# Substitutions in a helical minibinder against YjcQ

A tyrosine flanked by aliphatic side chains marks one end of the site studied here on YjcQ, a protein from the Terrabacteria group. A 66-residue minibinder was modelled against this site, contacting it mainly through its first and third helices. All structures and effects on binding were computed, and none was measured.

Target: MAKDDYQVVLYRLLVYLYACKKRKIIFDERAFQEAVKKNVDNDQYFYDVLEMAQEEGFIKGAKFQRAWGHDKIPLFDNDDLEITSAGIIYLEENSTMKKIGETLKEAVDTISKLAAIALIG

Starting design: NNPLARDALLMFFDHAGIRLEERGDTEAVAIYYEYKSQIDDDTTVKEAIEIIDRFIDAVMEMRANQ

Each trial altered the running best, initially the starting design, and was compared with it. All substitutions were in the binder.

## 1. A8Q

Ala8, in the binder's first helix, rested against target Tyr11 and Leu104. Replacing it with glutamine was predicted to leave binding about the same, and alanine was retained. Gln8 hydrogen-bonded to Tyr11 and packed against target Val15 and Leu104, but neighbouring binder residues lost contacts, perhaps cancelling the gain.

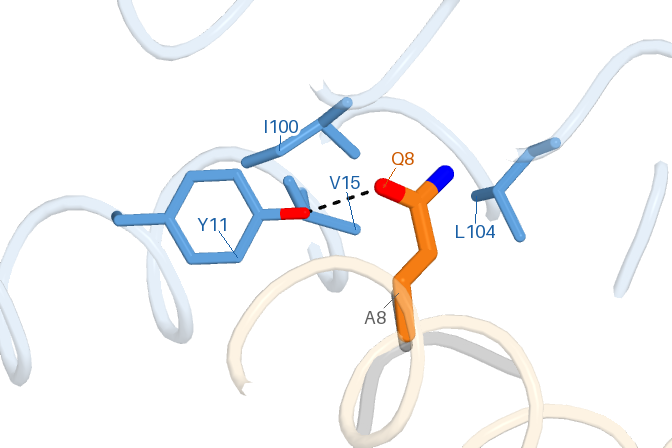
A8Q with target Tyr11, Val15, Ile100 and Leu104, showing the old side chain in gray, the new one in orange and target residues in blue. Here and below, any dashes link polar atoms that lie close in one sampled model; the discussion ignores those that don't recur across predictions.

## 2. D53S

Asp53, in the binder's third helix, hydrogen-bonded to target Thr110. The serine variant was expected to be a weaker binder and was dropped. Ser53 only grazed Thr110, probably because it was too short to keep the bond.

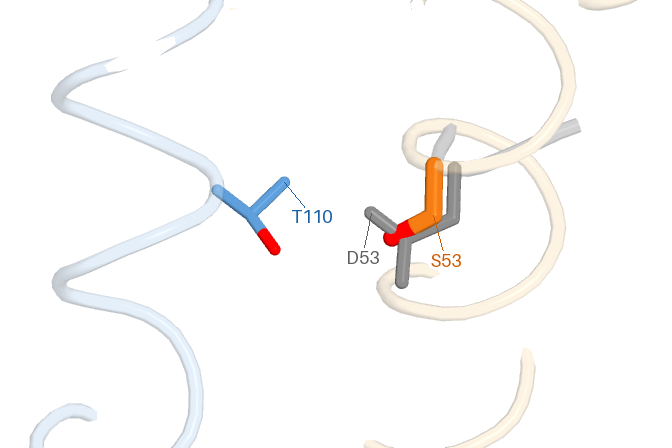
D53S beside target Thr110.

## 3. A5V/F12I

In the binder's first helix, Ala5 touched target Thr103 and Leu104, while Phe12 lay against target Ala19, Ile25 and Ile111. The pair was predicted to diminish binding sharply and was discarded. Val5 contacted target Ile100 and Thr103, and Ile12 kept only Ile111. Losing a ring that bridged separate parts of the target was a plausible cause, although neither substitution was tested alone.

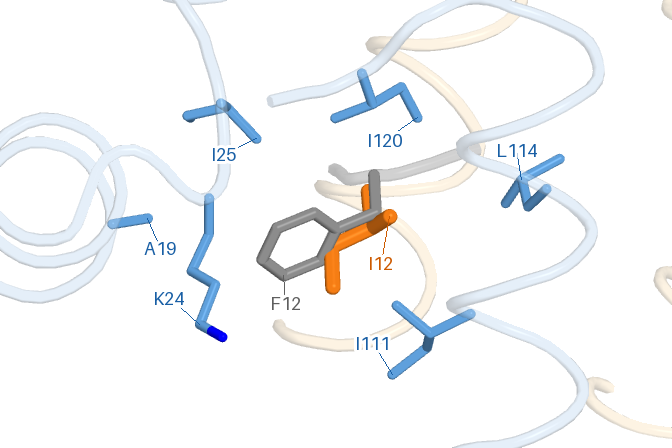
F12I among target Ala19, Lys24, Ile25, Ile111, Leu114 and Ile120.

## 4. L20F

Binder Leu20, in the first helix, packed against target Ile117. Phenylalanine was expected to help, and this variant became the running best. Phe20 kept the contact, while binder Phe55 also reached Ile117 and binder Arg63 hydrogen-bonded to its backbone. The larger ring may have settled both helices around this hydrophobic residue.

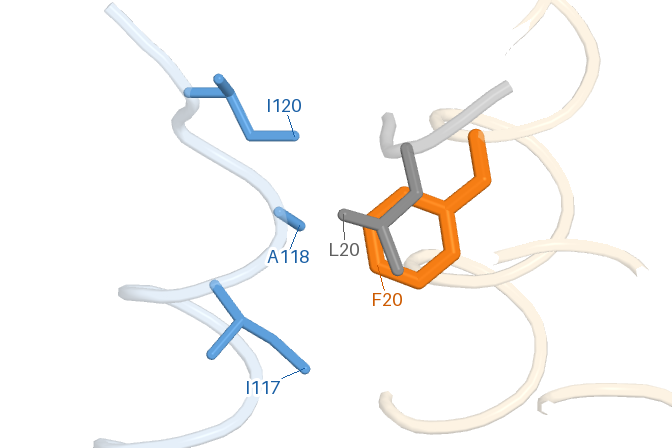
L20F near target Ile117, Ala118 and Ile120.

## 5. L9E

Leu9 of the binder's first helix sat against target Ala107 and Ile111. Glutamate was predicted to diminish binding greatly, so leucine stayed. Glu9 made only marginal contact, and binder Ala5 and Phe13 lost their packing against target Leu104 and Leu114, respectively. A carboxylate was probably costly to bury against this nonpolar surface.

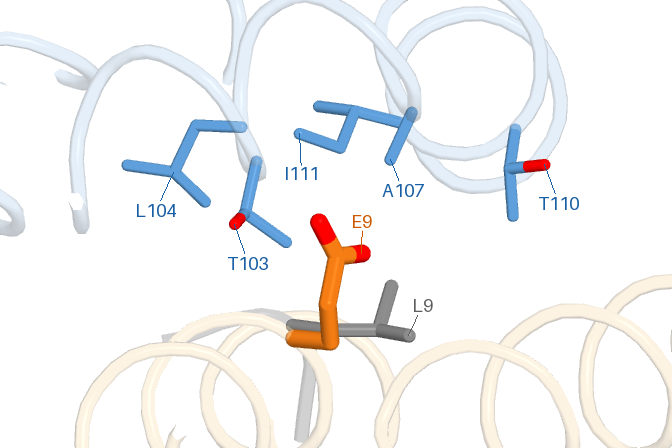
L9E facing target Thr103, Leu104, Ala107, Thr110 and Ile111.

## 6. E22R/D57E

Binder Glu22, in the first helix, lay near the like-charged target Asp28, whereas binder Asp57, in the third, had no persistent target contact. The double variant was expected to be a stronger binder and became the running best. Arg22 formed a salt bridge with Asp28, and Glu57 remained clear of the target. Turning repulsion into attraction was the likelier explanation, but the substitutions were not separated.

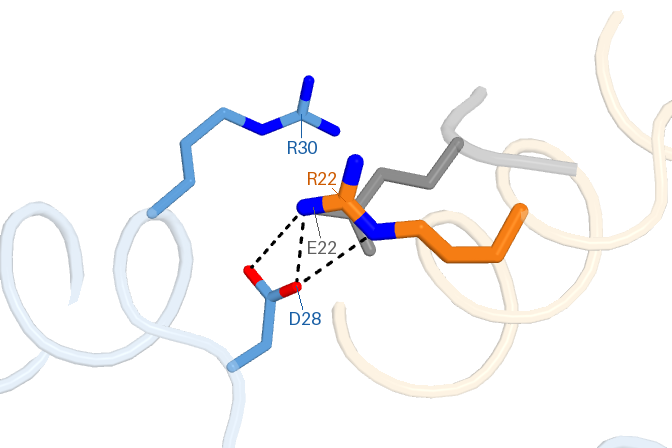
E22R with target Asp28 and Arg30.

## 7. F12W/D53L

Binder Phe12 was now surrounded by target Ala19, Lys24, Ile25 and Ile111, and binder Asp53 still bonded to target Thr110. Together, the substitutions were expected to hurt severely, and neither was kept. No reliable binding arrangement emerged. Tryptophan may have been too bulky, and leucine could not supply the hydrogen bond, but their shares of the loss were unknown.

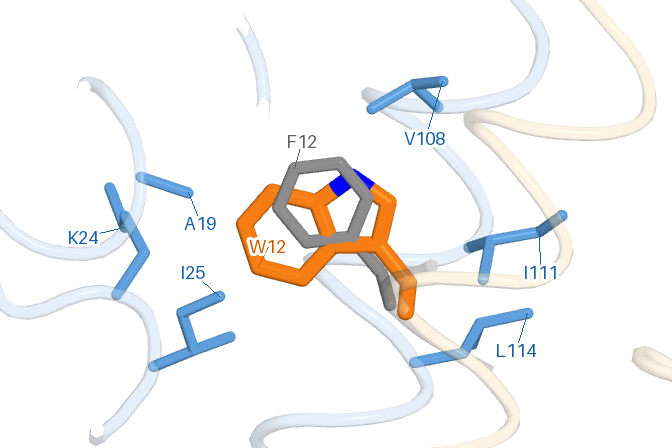
F12W with target Ala19, Lys24, Ile25, Val108, Ile111 and Leu114.

## 8. E21P

Glu21, in the binder's first helix, formed a salt bridge with target Arg30. The prediction for proline was diminished binding, and the running best stood. Pro21 had no lasting target contact, and binder Arg19 lost its packing on target Ala118. Besides removing the charge pair, proline may have distorted the helix.

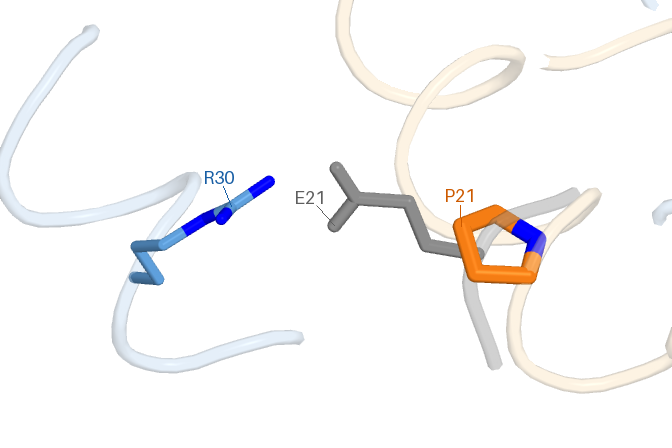
E21P near target Arg30.

## 9. M11Q/F20L

Met11, in the binder's first helix, packed against target Arg12, Val15, Tyr16 and Ala35, and binder Phe20 against target Ile117. This variant was expected to be a much weaker binder and was set aside. Gln11 hydrogen-bonded to the Arg12 backbone but lost Val15, while Leu20 touched target Ile117 and Ala118. Restoring leucine undid an earlier gain, and a polar amide in place of methionine may have added to the cost.

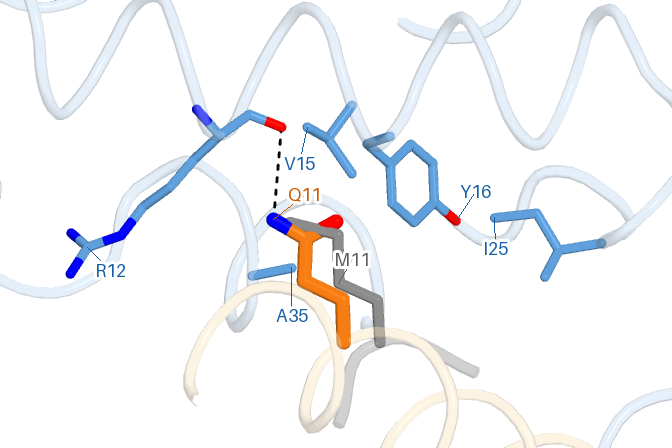
M11Q among target Arg12, Val15, Tyr16, Ile25 and Ala35.

## 10. E21H/I49E

Binder Glu21 paired with target Arg30, and Ile49, in the binder's third helix, rested on target Glu106 and Ala107. A large drop in binding was predicted, and both original residues were retained. His21 made no stable target contact. Glu49 hydrogen-bonded to target Thr110 but no longer packed against Glu106. The lost salt bridge and a new negative charge near Glu106 could both have contributed.

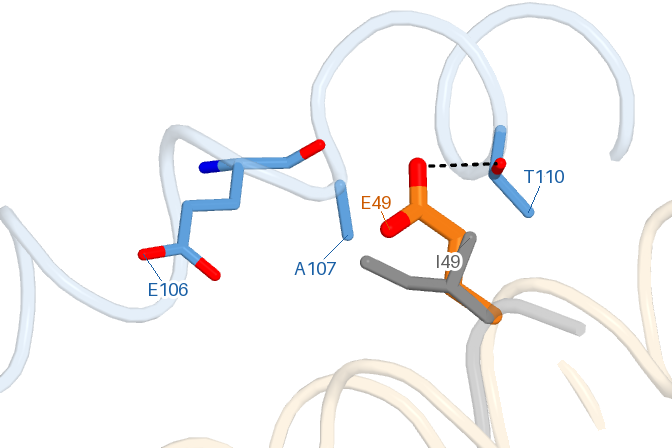
I49E with target Glu106, Ala107 and Thr110.

## 11. L4I/M11R

Leu4, at the start of the binder's first helix, contacted target Val8, Tyr11 and Ile100, while binder Met11 lay against target Arg12, Val15, Tyr16 and Ala35. The combination was expected to hurt badly and was not carried forward. The variant could not be placed on the target with confidence. Arginine would have brought a positive charge beside Arg12, though the different branching of isoleucine may also have mattered.

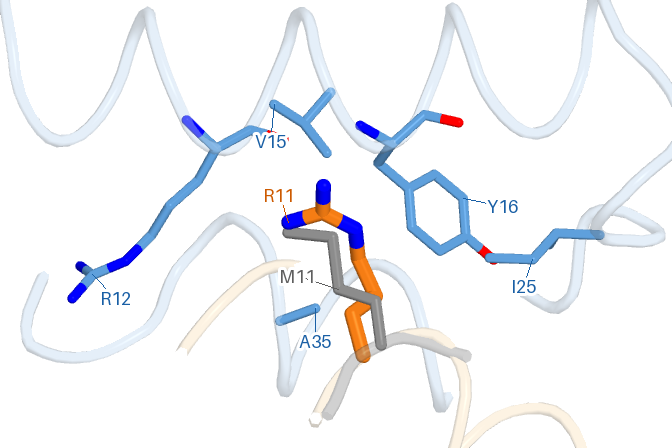
M11R, overlaid on the earlier design's pose, with target Arg12, Val15, Tyr16, Ile25 and Ala35.

## 12. H15T/V45I

His15, in the binder's first helix, packed against target loop residues Ile25 and Ile26 and hydrogen-bonded to the Ile26 backbone. Val45, in the binder's third helix, touched target Thr103. The resulting design was expected to be a far weaker binder and was dropped. Its position on the target was uncertain. Threonine was perhaps too short to reach the loop, but an effect of V45I could not be excluded.

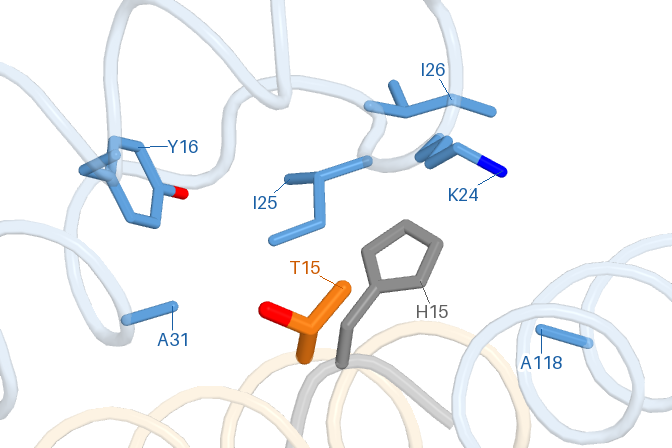
H15T, superimposed on the earlier design's pose, with target Tyr16, Lys24, Ile25, Ile26, Ala31 and Ala118.

## 13. D7K

Asp7, in the binder's first helix, formed salt bridges with target Arg12 and Lys38. Lysine was predicted to diminish binding substantially, so aspartate remained. Both bridges disappeared, and Lys7 lay against the like-charged Arg12, which probably added repulsion to the lost attraction.

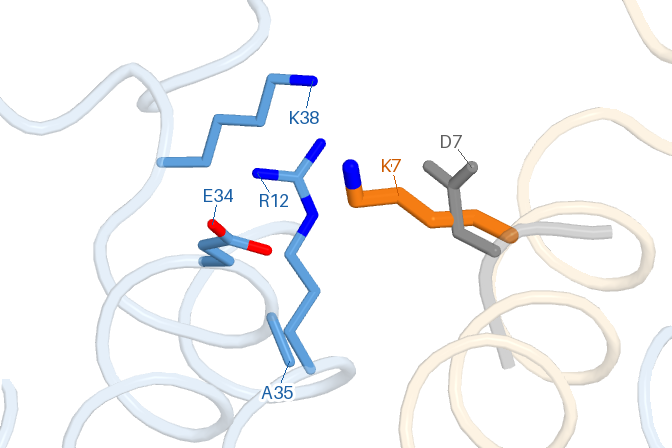
D7K with target Arg12, Glu34, Ala35 and Lys38.

## 14. I52M

Ile52, in the binder's third helix, packed against target Thr110 and Leu114. Methionine was predicted to boost binding greatly, giving a new running best. Met52 itself only brushed these residues, so its own contacts did not explain the gain. Binder Phe12 newly reached Leu114 and binder Ala16 reached target Ala118, suggesting that the flexible, unbranched side chain let the first helix seat differently.

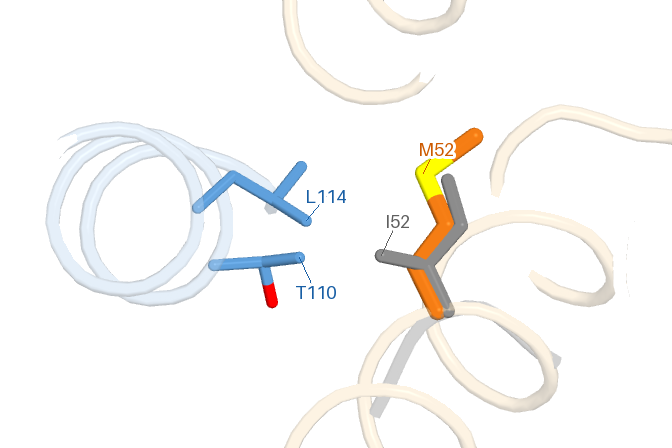
I52M beside target Thr110 and Leu114.

## 15. R63Q

Arg63, late in the binder's third helix, now packed against target Ile120 and hydrogen-bonded to its backbone. With glutamine, the design was expected to be a much weaker binder, and arginine was kept. Gln63 scarcely touched target Ile117, and the new contacts of binder Phe12 and Ala16 vanished. Arginine's reach may have anchored the target's C-terminal end.

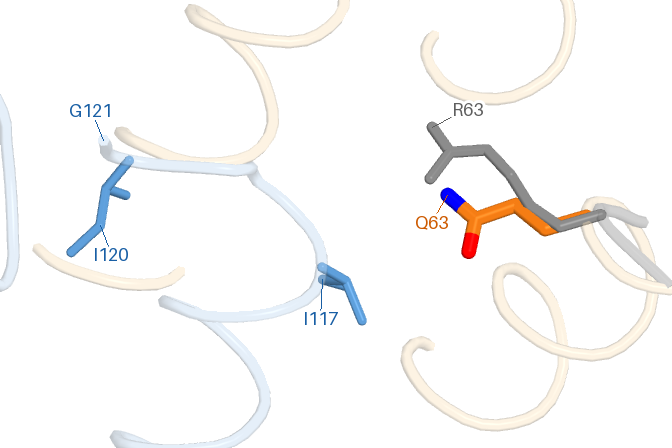
R63Q near target Ile117, Ile120 and Gly121.

## 16. D7I

Binder Asp7 still bridged target Arg12 and Lys38. Isoleucine was expected to hurt, and the running best was unchanged. Ile7 packed against Arg12 but could form neither salt bridge. The loss was milder than for lysine in the earlier design, consistent with removing attraction without adding repulsion.

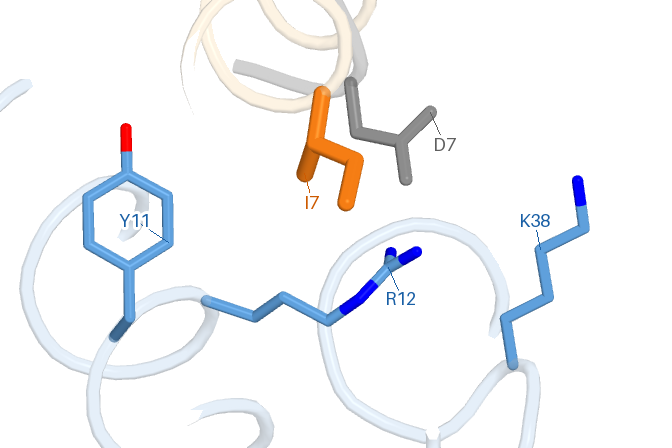
D7I with target Tyr11, Arg12 and Lys38.

## 17. H15Y

Binder His15 now hydrogen-bonded to the backbone of target Lys24 and Ile26 and packed against target Ile25 and Ile26. Tyrosine was predicted to diminish binding markedly and was not adopted. Tyr15 kept the Ile26 bond and reached target Ala118 but lost the Lys24 bond, while binder Arg23 lost its bond to the target Ile120 backbone. The larger ring probably fitted the loop less well.

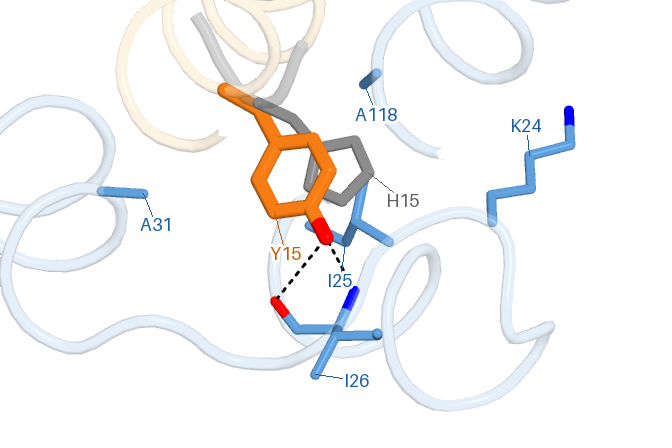
H15Y among target Lys24, Ile25, Ile26, Ala31 and Ala118.

## What the target wants from a binder

The best design, from trial 14, carried L20F/E22R/I52M/D57E. It had a confidently modelled interface and was expected to be a much stronger binder than the starting design.

Final design: NNPLARDALLMFFDHAGIRFERRGDTEAVAIYYEYKSQIDDDTTVKEAIEIMDRFIEAVMEMRANQ

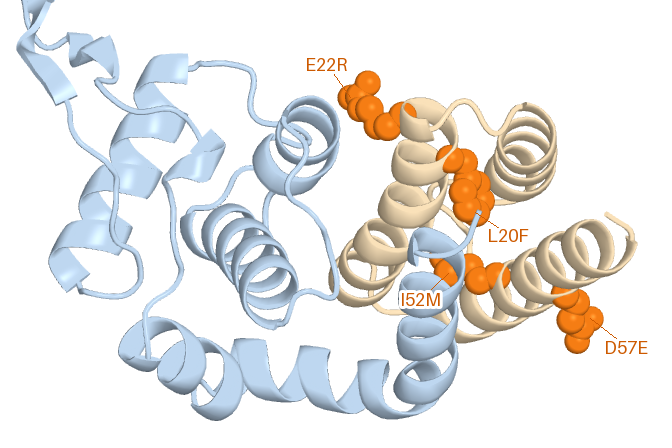
The final complex, with the target in pale blue, the binder in pale orange and side chains that differ from the start as orange spheres.

The predictions favored a hydrophobic face on the binder's first helix, with Leu9 against target Ala107 and Ile111, and Phe20 against target Ile117. Binder Leu4, Met11 and Phe12 completed this face, although they were changed only in paired substitutions. In the third helix, methionine was preferred to isoleucine at position 52.

Around this core, the models favored complementary charges: binder Asp7 for target Arg12 and Lys38, Glu21 for target Arg30, and probably Arg22 for target Asp28. They also favored hydrogen-bonding side chains of suitable reach, with binder His15 at the backbone of target Lys24 and Ile26, Asp53 at target Thr110, and Arg63 at the backbone of target Ile120.

The predictions argued against a charge at binder position 9, loss of the acid at 7, proline at 21, a larger ring at 15, and shorter side chains at 53 or 63.